**Binding a helical, greasy surface: an antibody design worked through as problems and solutions**

The surface in question belongs to an LXG domain-containing protein from Oceanobacillus, and the part the binder covers is helical. It is mostly greasy, with acidic side chains set among the hydrophobic ones. The binder is an antibody Fv, a heavy-chain and a light-chain variable domain that reach the target mainly through their CDR loops.

Target sequence: MPLSDNYKATDLALVMQEYERLFSATEKVFQMADTAQFELQGNAILEINGALENLSILNRKKKDADAVKPINEDIRRHMF

Starting binder, both chains: VH: QVQLQESGPGLVAPSQSLSITCTVSGFSLLVRDVNWVRQPPGKGLEWLGMISSGGSTTYNSALKSRLSISKDNSKSQVFLKMNSLHTDDTARYYCARQNVDFLDYWGQGTTVTVSS VL: DIVLTQSPASLSASVGETVTITCRASGNIGYDLAWYQQKQGKSPQLLVYYVNLLADGVPSRFSGSGSGTQYSLKINSLQPDDFGSYYCQHSDKTITFGGGTKLEIK

Structure prediction before any mutation:
């Protein structure tokens, strides 16, 4: 479950920035529910969506990097 | 202004139970995980356990039979209970907020002495 | 279960010197390694995370490195405020700390 399973090591600083956006936006969502003040719900939703989109892009970069390395080794050497 | 502050009994007799309260501010226990760590005098850090935002717990396997961690989200409090105290349990006890894989904010700790 | 072994256990150095503290893992831990600084009488503070990322406010004379099972914390140009204890940490469902390195003024 480490972040390095899903993200490139060189991107982990960016990943942590997006996690902080998720934590912060989620806290605002709970505050809105607790206070019945919903004027900024759209902003919180946009922050969550933006963070998830960025994490998806960073995850794709990891998947693309892994596909080049394991495919070259496993297919040639271990499948046959 | 993330803060954590521990409050405990100070002096406790062997075989009794320890209860420590961690009061947090500047973040929500519904969103963040909290960990307990202790440090015997002049020694290193020992992780005791954690409680997740969702309320699930994980413990140091060596201490698991004596530990219980719980929380009250509405009071912003996390609780550590340890049974069957021994003089080896003398330590400074910390609570700390988890940021994904690491502990980014720590309380100042509370000293518990197990004696007599 | 991963065990973290720090060396040296204690170290004496002068202001202005460069020191290196090491952390060895009993198995491959990849990039899931942090360093904490504990000044005398104070709580630990996160110093470095994911091997080489500096926590906010940490000066660039601190640097982390390593991979696999061997990790290091380097402190260039020691300042008086740098003396204290240093701990490495790994997380995998549970948290494990190294035994610590006490850095003392010579």

Residues are numbered sequentially along each chain as shown, not by an antibody scheme. In the starting model, heavy-chain Val31 sits among target Phe23, Thr26, Glu27 and Phe30, with heavy-chain Leu30 also against Phe30. Heavy-chain Arg32 forms a salt bridge with target Glu20, and the backbone of heavy-chain Ser28 hydrogen-bonds to target Glu27. Heavy-chain Val100 meets target Leu3, Met16 and Tyr19. On the light-chain side, Tyr31 touches target Ala9, Tyr49 touches Met16, Tyr50 covers Leu3, Leu12 and Met16, and Leu53 rests on Ala13.

The structures are computed, and so is every verdict on binding, which reflects how a structure prediction model judges the interface; nothing here is measured. Each candidate is compared with the current lead, which at first is the starting binder.

1. Problem: Say we engineer heavy-chain D101E + light-chain Y50H into the binder, one edit in CDR-H3 and one in CDR-L2. Gain, loss, or no real change in predicted binding?
Solution: Loss, and a large one by prediction; the current lead stays. In the lead, heavy-chain Asp101 only grazes target Leu3, while light-chain Tyr50 lies against target Leu3, Leu12 and Met16. The model places neither replacement with confidence. Histidine has a smaller, more polar ring than tyrosine, which may suit this greasy patch less, but the pair cannot be separated.

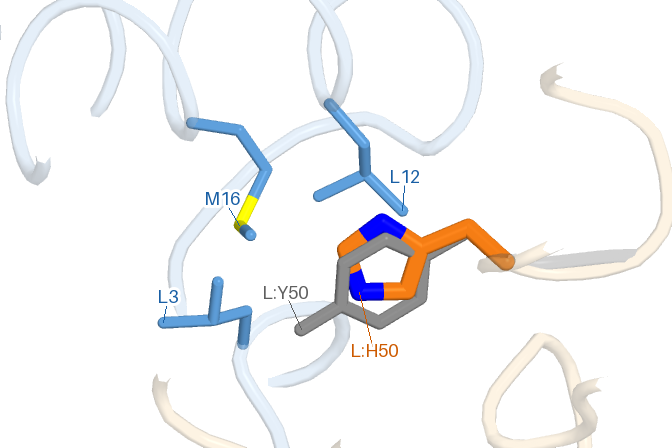
Close-up of light-chain Y50H laid onto the earlier design's pose, with the old side chain gray, the new one orange, and target residues Leu3, Leu12 and Met16 blue. Here and below, any dashes link polar atoms that lie close in one sampled model; only those that persist from model to model count as bonds in the text.

2. Problem: Heavy-chain position 99 is in CDR-H3. Would you keep the N99M variant or drop it?
Solution: Drop it; predicted binding suffers badly, and the current lead is unchanged. Heavy-chain Asn99 makes only slight contact with target Met16 and Phe23. Methionine might seem at home beside them, yet the model finds no dependable position for it. Its greater bulk is a possible cause, though the contacts do not settle the matter.

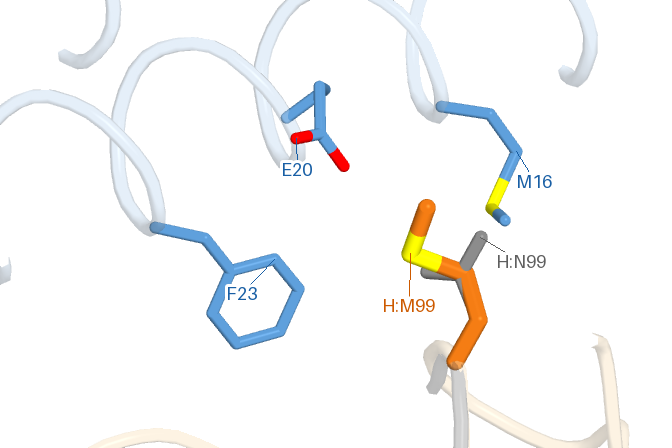
Close-up of heavy-chain N99M laid onto the earlier design's pose, with target residues Met16, Glu20 and Phe23.

3. Problem: How is the predicted thermodynamic favourability of binding affected by heavy-chain F27E, an edit in CDR-H1?
Solution: It goes down, by a wide margin, so the current lead keeps its phenylalanine. Heavy-chain Phe27 lies at the edge of the interface, in light contact with target Glu27. The new heavy-chain Glu27 has no reliable placement. It brings a negative charge towards a target residue that is also negative, and repulsion between the two probably contributes.

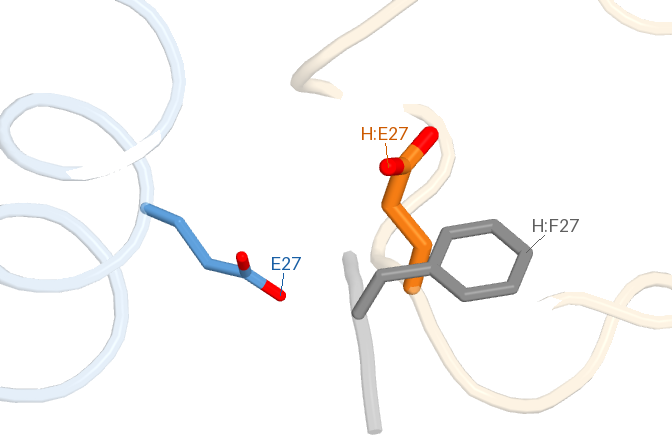
Close-up of heavy-chain F27E, with target residue Glu27.

4. Problem: Judge the light-chain Y31H + D32N variant, with two neighbouring edits in CDR-L1: does predicted binding to the target drop?
Solution: No, it climbs, and both edits carry forward into a new current lead. Light-chain Tyr31 touches target Ala9; His31 touches Ala9 and also Leu12. Light-chain Asp32 makes a marginal contact with target Pro2, and Asn32 has no steady contact at all. The added contact at position 31 may help, but the edits arrive together and the credit cannot be divided.

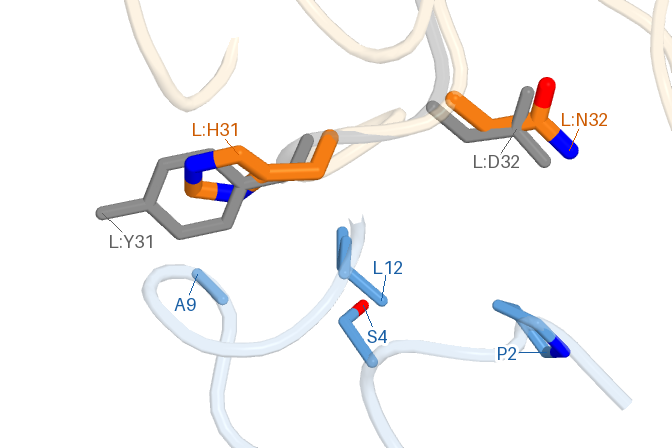
Close-up of light-chain Y31H + D32N, with target residues Pro2, Ser4, Ala9 and Leu12.

5. Problem: Say we engineer heavy-chain V31F + light-chain Y50L into the binder, in CDR-H1 and CDR-L2. Gain, loss, or no real change in predicted binding?
Solution: Loss, again a large one, and the current lead stands. Heavy-chain Val31 contacts target Phe23, Thr26, Glu27 and Phe30, and light-chain Tyr50 contacts target Leu3, Leu12 and Met16. Both new side chains lack a trustworthy pose. Phenylalanine is much larger than valine and may crowd a spot that already has four neighbours, though either edit could be responsible.

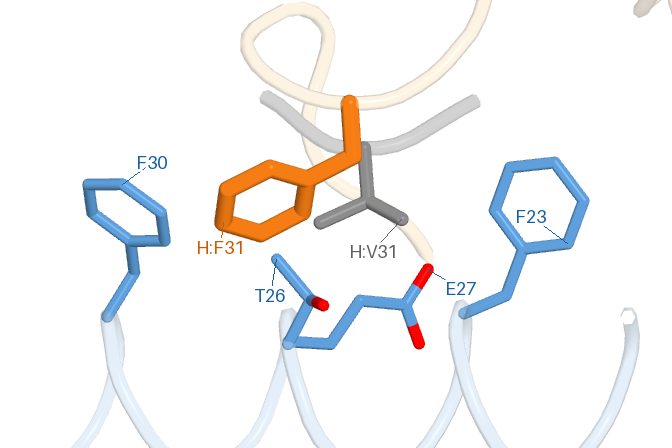
Close-up of heavy-chain V31F, with target residues Phe23, Thr26, Glu27 and Phe30.

6. Problem: Would you keep the heavy-chain L30T + D101K variant, edited in CDR-H1 and CDR-H3, or drop it?
Solution: Drop it; predicted binding falls steeply, and the current lead remains. Heavy-chain Leu30 rests on target Phe30, whereas heavy-chain Asp101 barely meets target Leu3. Neither Thr30 nor Lys101 is placed confidently. Threonine has less greasy surface to offer Phe30 than leucine does, which may be part of the story, but the two edits are not tested apart.

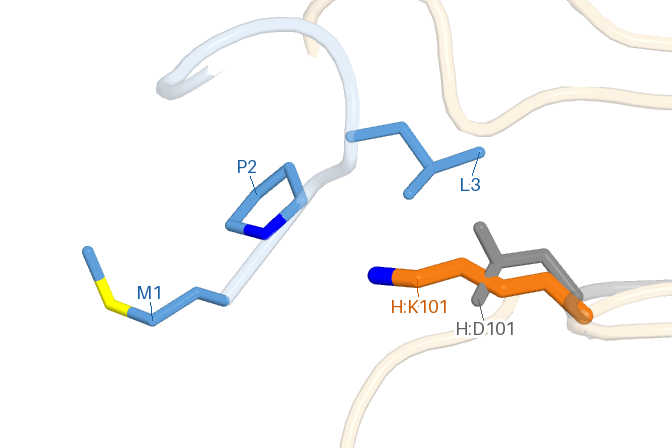
Close-up of heavy-chain D101K laid onto the earlier design's pose, with target residues Met1, Pro2 and Leu3.

7. Problem: How is the predicted thermodynamic favourability of binding affected by heavy-chain V100L, an edit in CDR-H3?
Solution: It goes down sharply, and valine stays in the current lead. Heavy-chain Val100 contacts target Leu3, Met16, Tyr19 and Phe23, and Leu100 contacts the same four. Elsewhere, heavy-chain Asn99 gains a hydrogen bond to target Glu20, while light-chain His31 loses its contact with target Leu12. These small shifts do not explain so large a fall; leucine's extra bulk is only a possible reason.

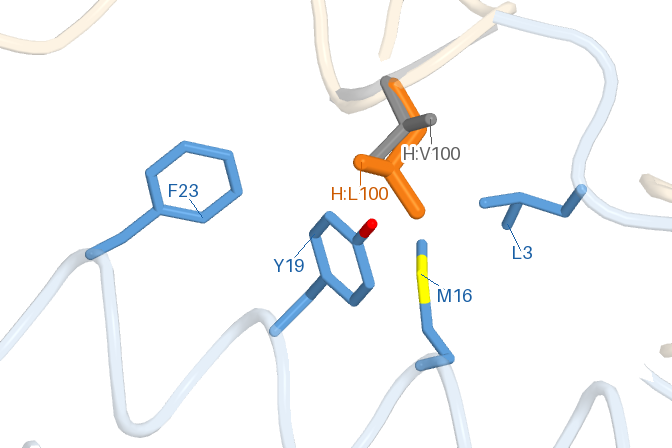
Close-up of heavy-chain V100L, with target residues Leu3, Met16, Tyr19 and Phe23.

8. Problem: Judge the light-chain H31T variant, edited in CDR-L1: does predicted binding to the target drop?
Solution: Yes, it drops a long way, and the current lead keeps histidine. Light-chain His31 touches target Ala9 and Leu12, but Thr31 has no confident position against either. Threonine is smaller and lacks the aromatic ring that both histidine and the original tyrosine have, so it probably covers this patch less well.

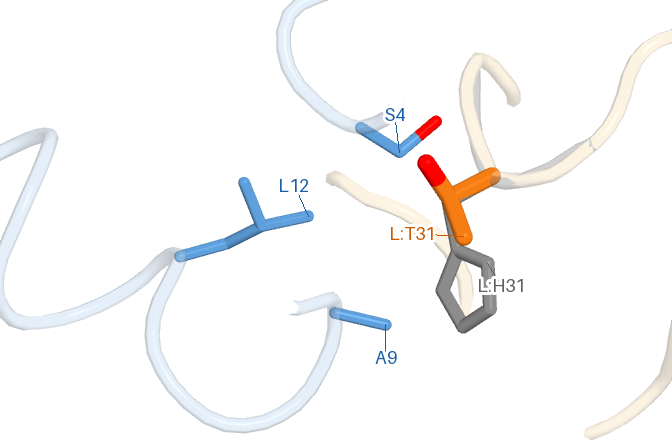
Close-up of light-chain H31T laid onto the earlier design's pose, with target residues Ser4, Ala9 and Leu12.

9. Problem: Say we engineer heavy-chain L30R into the binder, in CDR-H1. Gain, loss, or no real change in predicted binding?
Solution: Gain, and the edit joins the current lead. Heavy-chain Leu30 lies against target Phe30. Arg30 keeps that contact and adds a salt bridge with target Asp34. The likely benefit is the pairing of opposite charges, made without giving up the aromatic neighbour.

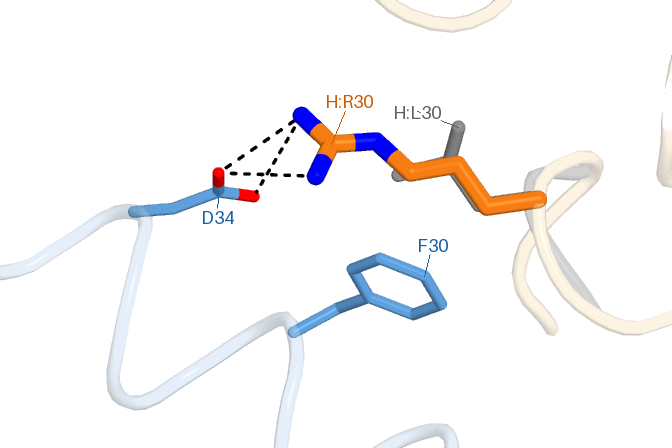
Close-up of heavy-chain L30R, with target residues Phe30 and Asp34.

10. Problem: Would you keep the heavy-chain V31T variant, edited in CDR-H1, or drop it?
Solution: Drop it; predicted binding suffers, and the current lead keeps valine. Heavy-chain Val31 contacts target Phe23, Thr26, Glu27 and Phe30. Thr31 holds the last three but loses Phe23, and heavy-chain Val100 loses its contact with Phe23 as well. Threonine is close to valine in size but more polar, so it is probably a poorer partner for the greasy side of this spot.

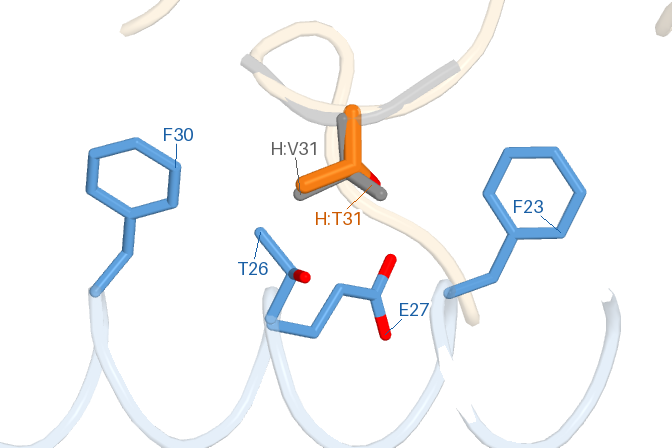
Close-up of heavy-chain V31T, with target residues Phe23, Thr26, Glu27 and Phe30.

11. Problem: How is the predicted thermodynamic favourability of binding affected by heavy-chain R30V, an edit in CDR-H1?
Solution: It goes down, so arginine stays in the current lead. Heavy-chain Arg30 combines contact with target Phe30 and a salt bridge to target Asp34. Val30 still meets Phe30 but has no charge to offer Asp34. Losing that charge pair is the likeliest reason for the decline.

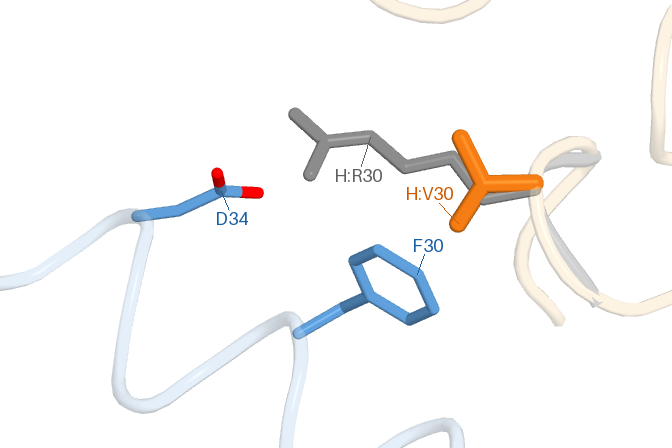
Close-up of heavy-chain R30V, with target residues Phe30 and Asp34.

12. Problem: Judge the heavy-chain D101Y variant, edited in CDR-H3: does predicted binding to the target drop?
Solution: Yes, it drops heavily, and the current lead is kept. Heavy-chain Asp101 barely reaches target Leu3. Tyr101 looks busier: its side chain hydrogen-bonds to the backbone of target Met1 and also contacts target Pro2 and Leu3. The listed contacts therefore do not explain the loss, and a fuller set of contacts is no guarantee of a better prediction.

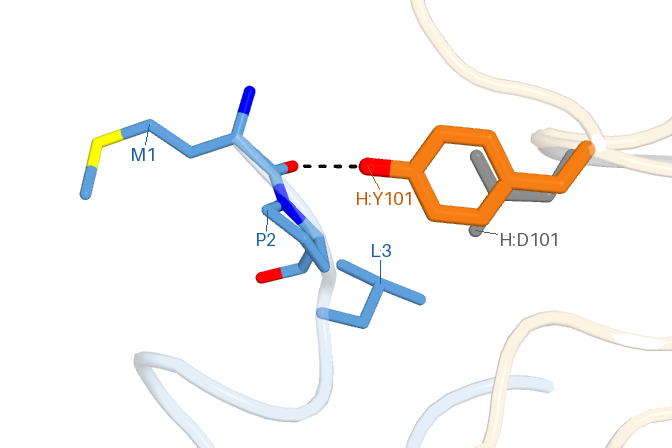
Close-up of heavy-chain D101Y, with target residues Met1, Pro2 and Leu3.

13. Problem: Say we engineer heavy-chain S28R + V31R into the binder, both in CDR-H1. Gain, loss, or no real change in predicted binding?
Solution: Loss, and a large one; neither edit enters the current lead. Heavy-chain Ser28 hydrogen-bonds to target Glu27 through its backbone and also rests against it, while heavy-chain Val31 sits among target Phe23, Thr26, Glu27 and Phe30. Neither arginine settles into a confident pose. A large charged side chain is probably a poor stand-in for valine beside two phenylalanines, but the share of each edit is unknown.

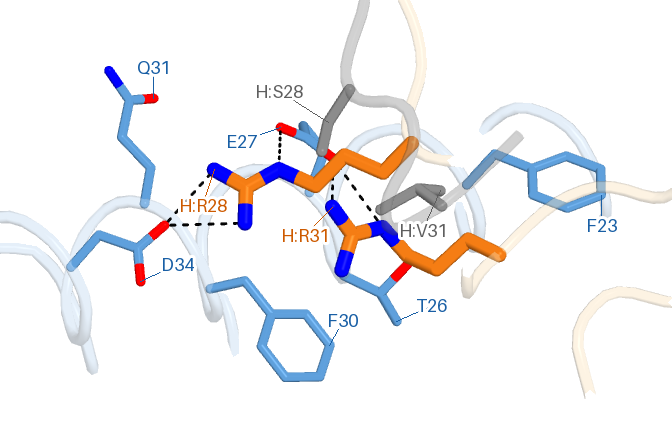
Close-up of heavy-chain V31R + S28R, with target residues Phe23, Thr26, Glu27, Phe30, Gln31 and Asp34.

14. Problem: Would you keep the heavy-chain N99Y variant, edited in CDR-H3, or drop it?
Solution: Drop it; predicted binding weakens, and the current lead retains asparagine. Heavy-chain Asn99 has only slight contact with target Met16 and Phe23. Tyr99 contacts both more fully, and its side chain hydrogen-bonds to the backbone of Met16. Meanwhile heavy-chain Val100 loses target Phe23 and light-chain Leu53 loses target Leu12. The bulkier residue may disturb its neighbours by more than it contributes.

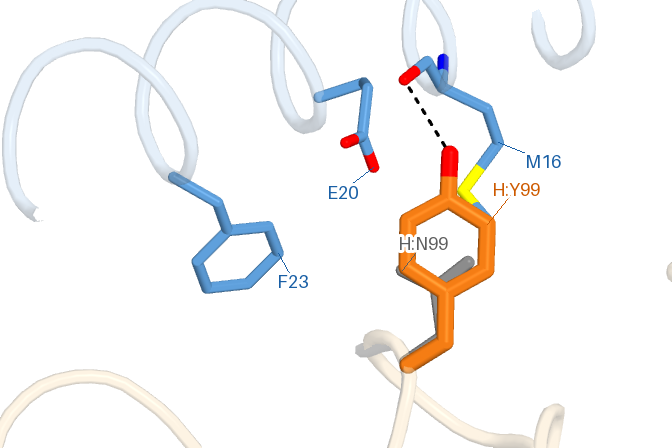
Close-up of heavy-chain N99Y, with target residues Met16, Glu20 and Phe23.

15. Problem: How is the predicted thermodynamic favourability of binding affected by heavy-chain R32I, an edit in CDR-H1?
Solution: It goes down, and by a lot, so the current lead keeps arginine. Heavy-chain Arg32 forms a salt bridge with target Glu20 and lies against target Phe23. Ile32 is not confidently placed. Isoleucine is greasy enough for Phe23 but has no charge to pair with Glu20, which plausibly accounts for much of the loss.

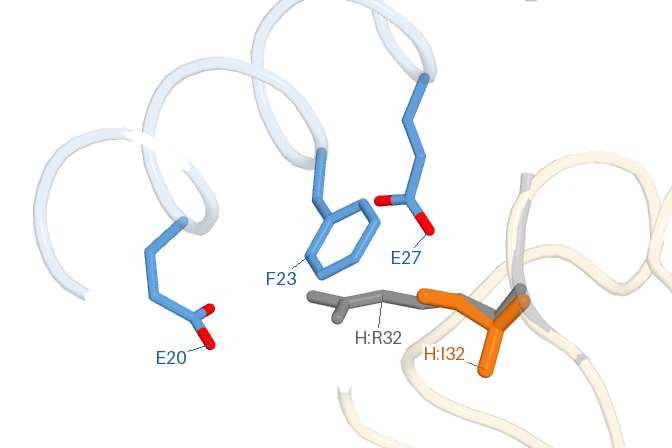
Close-up of heavy-chain R32I, with target residues Glu20, Phe23 and Glu27.

16. Problem: Judge the heavy-chain F27T + V100R variant, edited in CDR-H1 and CDR-H3: does predicted binding to the target drop?
Solution: Yes, it drops, and the current lead stays. Heavy-chain Phe27 makes little contact with target Glu27, whereas Thr27 hydrogen-bonds to it. Heavy-chain Val100 contacts target Leu3, Met16, Tyr19 and Phe23; Arg100 loses Phe23 but gains a side-chain hydrogen bond to the backbone of target Met1. Putting a charge among mostly greasy neighbours may outweigh the new hydrogen bonds, though the edits are not separated.

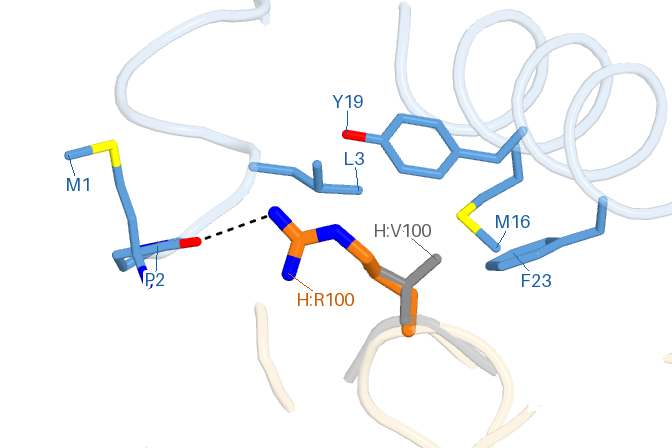
Close-up of heavy-chain V100R, with target residues Met1, Pro2, Leu3, Met16, Tyr19 and Phe23.

The overall best design is therefore the starting binder with light-chain Y31H + D32N and heavy-chain L30R. Its binding is predicted to be far better than the start's, and the model is moderately confident in its interface.

Final binder, both chains: VH: QVQLQESGPGLVAPSQSLSITCTVSGFSLRVRDVNWVRQPPGKGLEWLGMISSGGSTTYNSALKSRLSISKDNSKSQVFLKMNSLHTDDTARYYCARQNVDFLDYWGQGTTVTVSS VL: DIVLTQSPASLSASVGETVTITCRASGNIGHNLAWYQQKQGKSPQLLVYYVNLLADGVPSRFSGSGSGTQYSLKINSLQPDDFGSYYCQHSDKTITFGGGTKLEIK

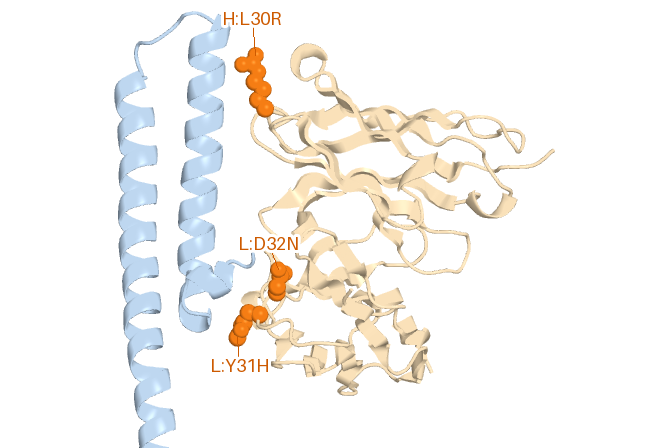
The whole final complex, with the target pale blue, the binder pale orange, and the side chains that differ from the start shown as orange spheres.

What does this target want from a binder? The predictions favor a heavy-chain CDR-H1 that matches both the grease and the acid of the helical surface. Position 30 does best with arginine, which meets target Phe30 and pairs with Asp34; valine there is predicted to be weaker. Position 32 also favors arginine, opposite target Glu20. Between them, position 31 favors valine: threonine alone is predicted to be worse, and phenylalanine and arginine appear only in losing pairs. Position 28 contributes through its backbone, and its one edit is tested only alongside another.

In CDR-H3, position 100 favors a compact, greasy side chain. Valine outperforms leucine in the predictions, and arginine fares poorly in a pair. On the light chain, histidine at position 31 is favored over threonine, while its advantage over tyrosine is tied up with D32N. Tyrosine at position 50 looks valuable, but both of its replacements are tested only in pairs. Leu53 contacts target Leu12 and Ala13 and is never varied.

The predictions advise against a negative charge at heavy-chain position 27, facing target Glu27, and against bulky replacements for Asn99. They also favor leaving heavy-chain Asp101 alone: tyrosine there is costly by itself, and glutamate and lysine both occur in losing pairs. New contacts at these edge positions do not reliably bring better predicted binding, so it makes sense to protect the central contacts first.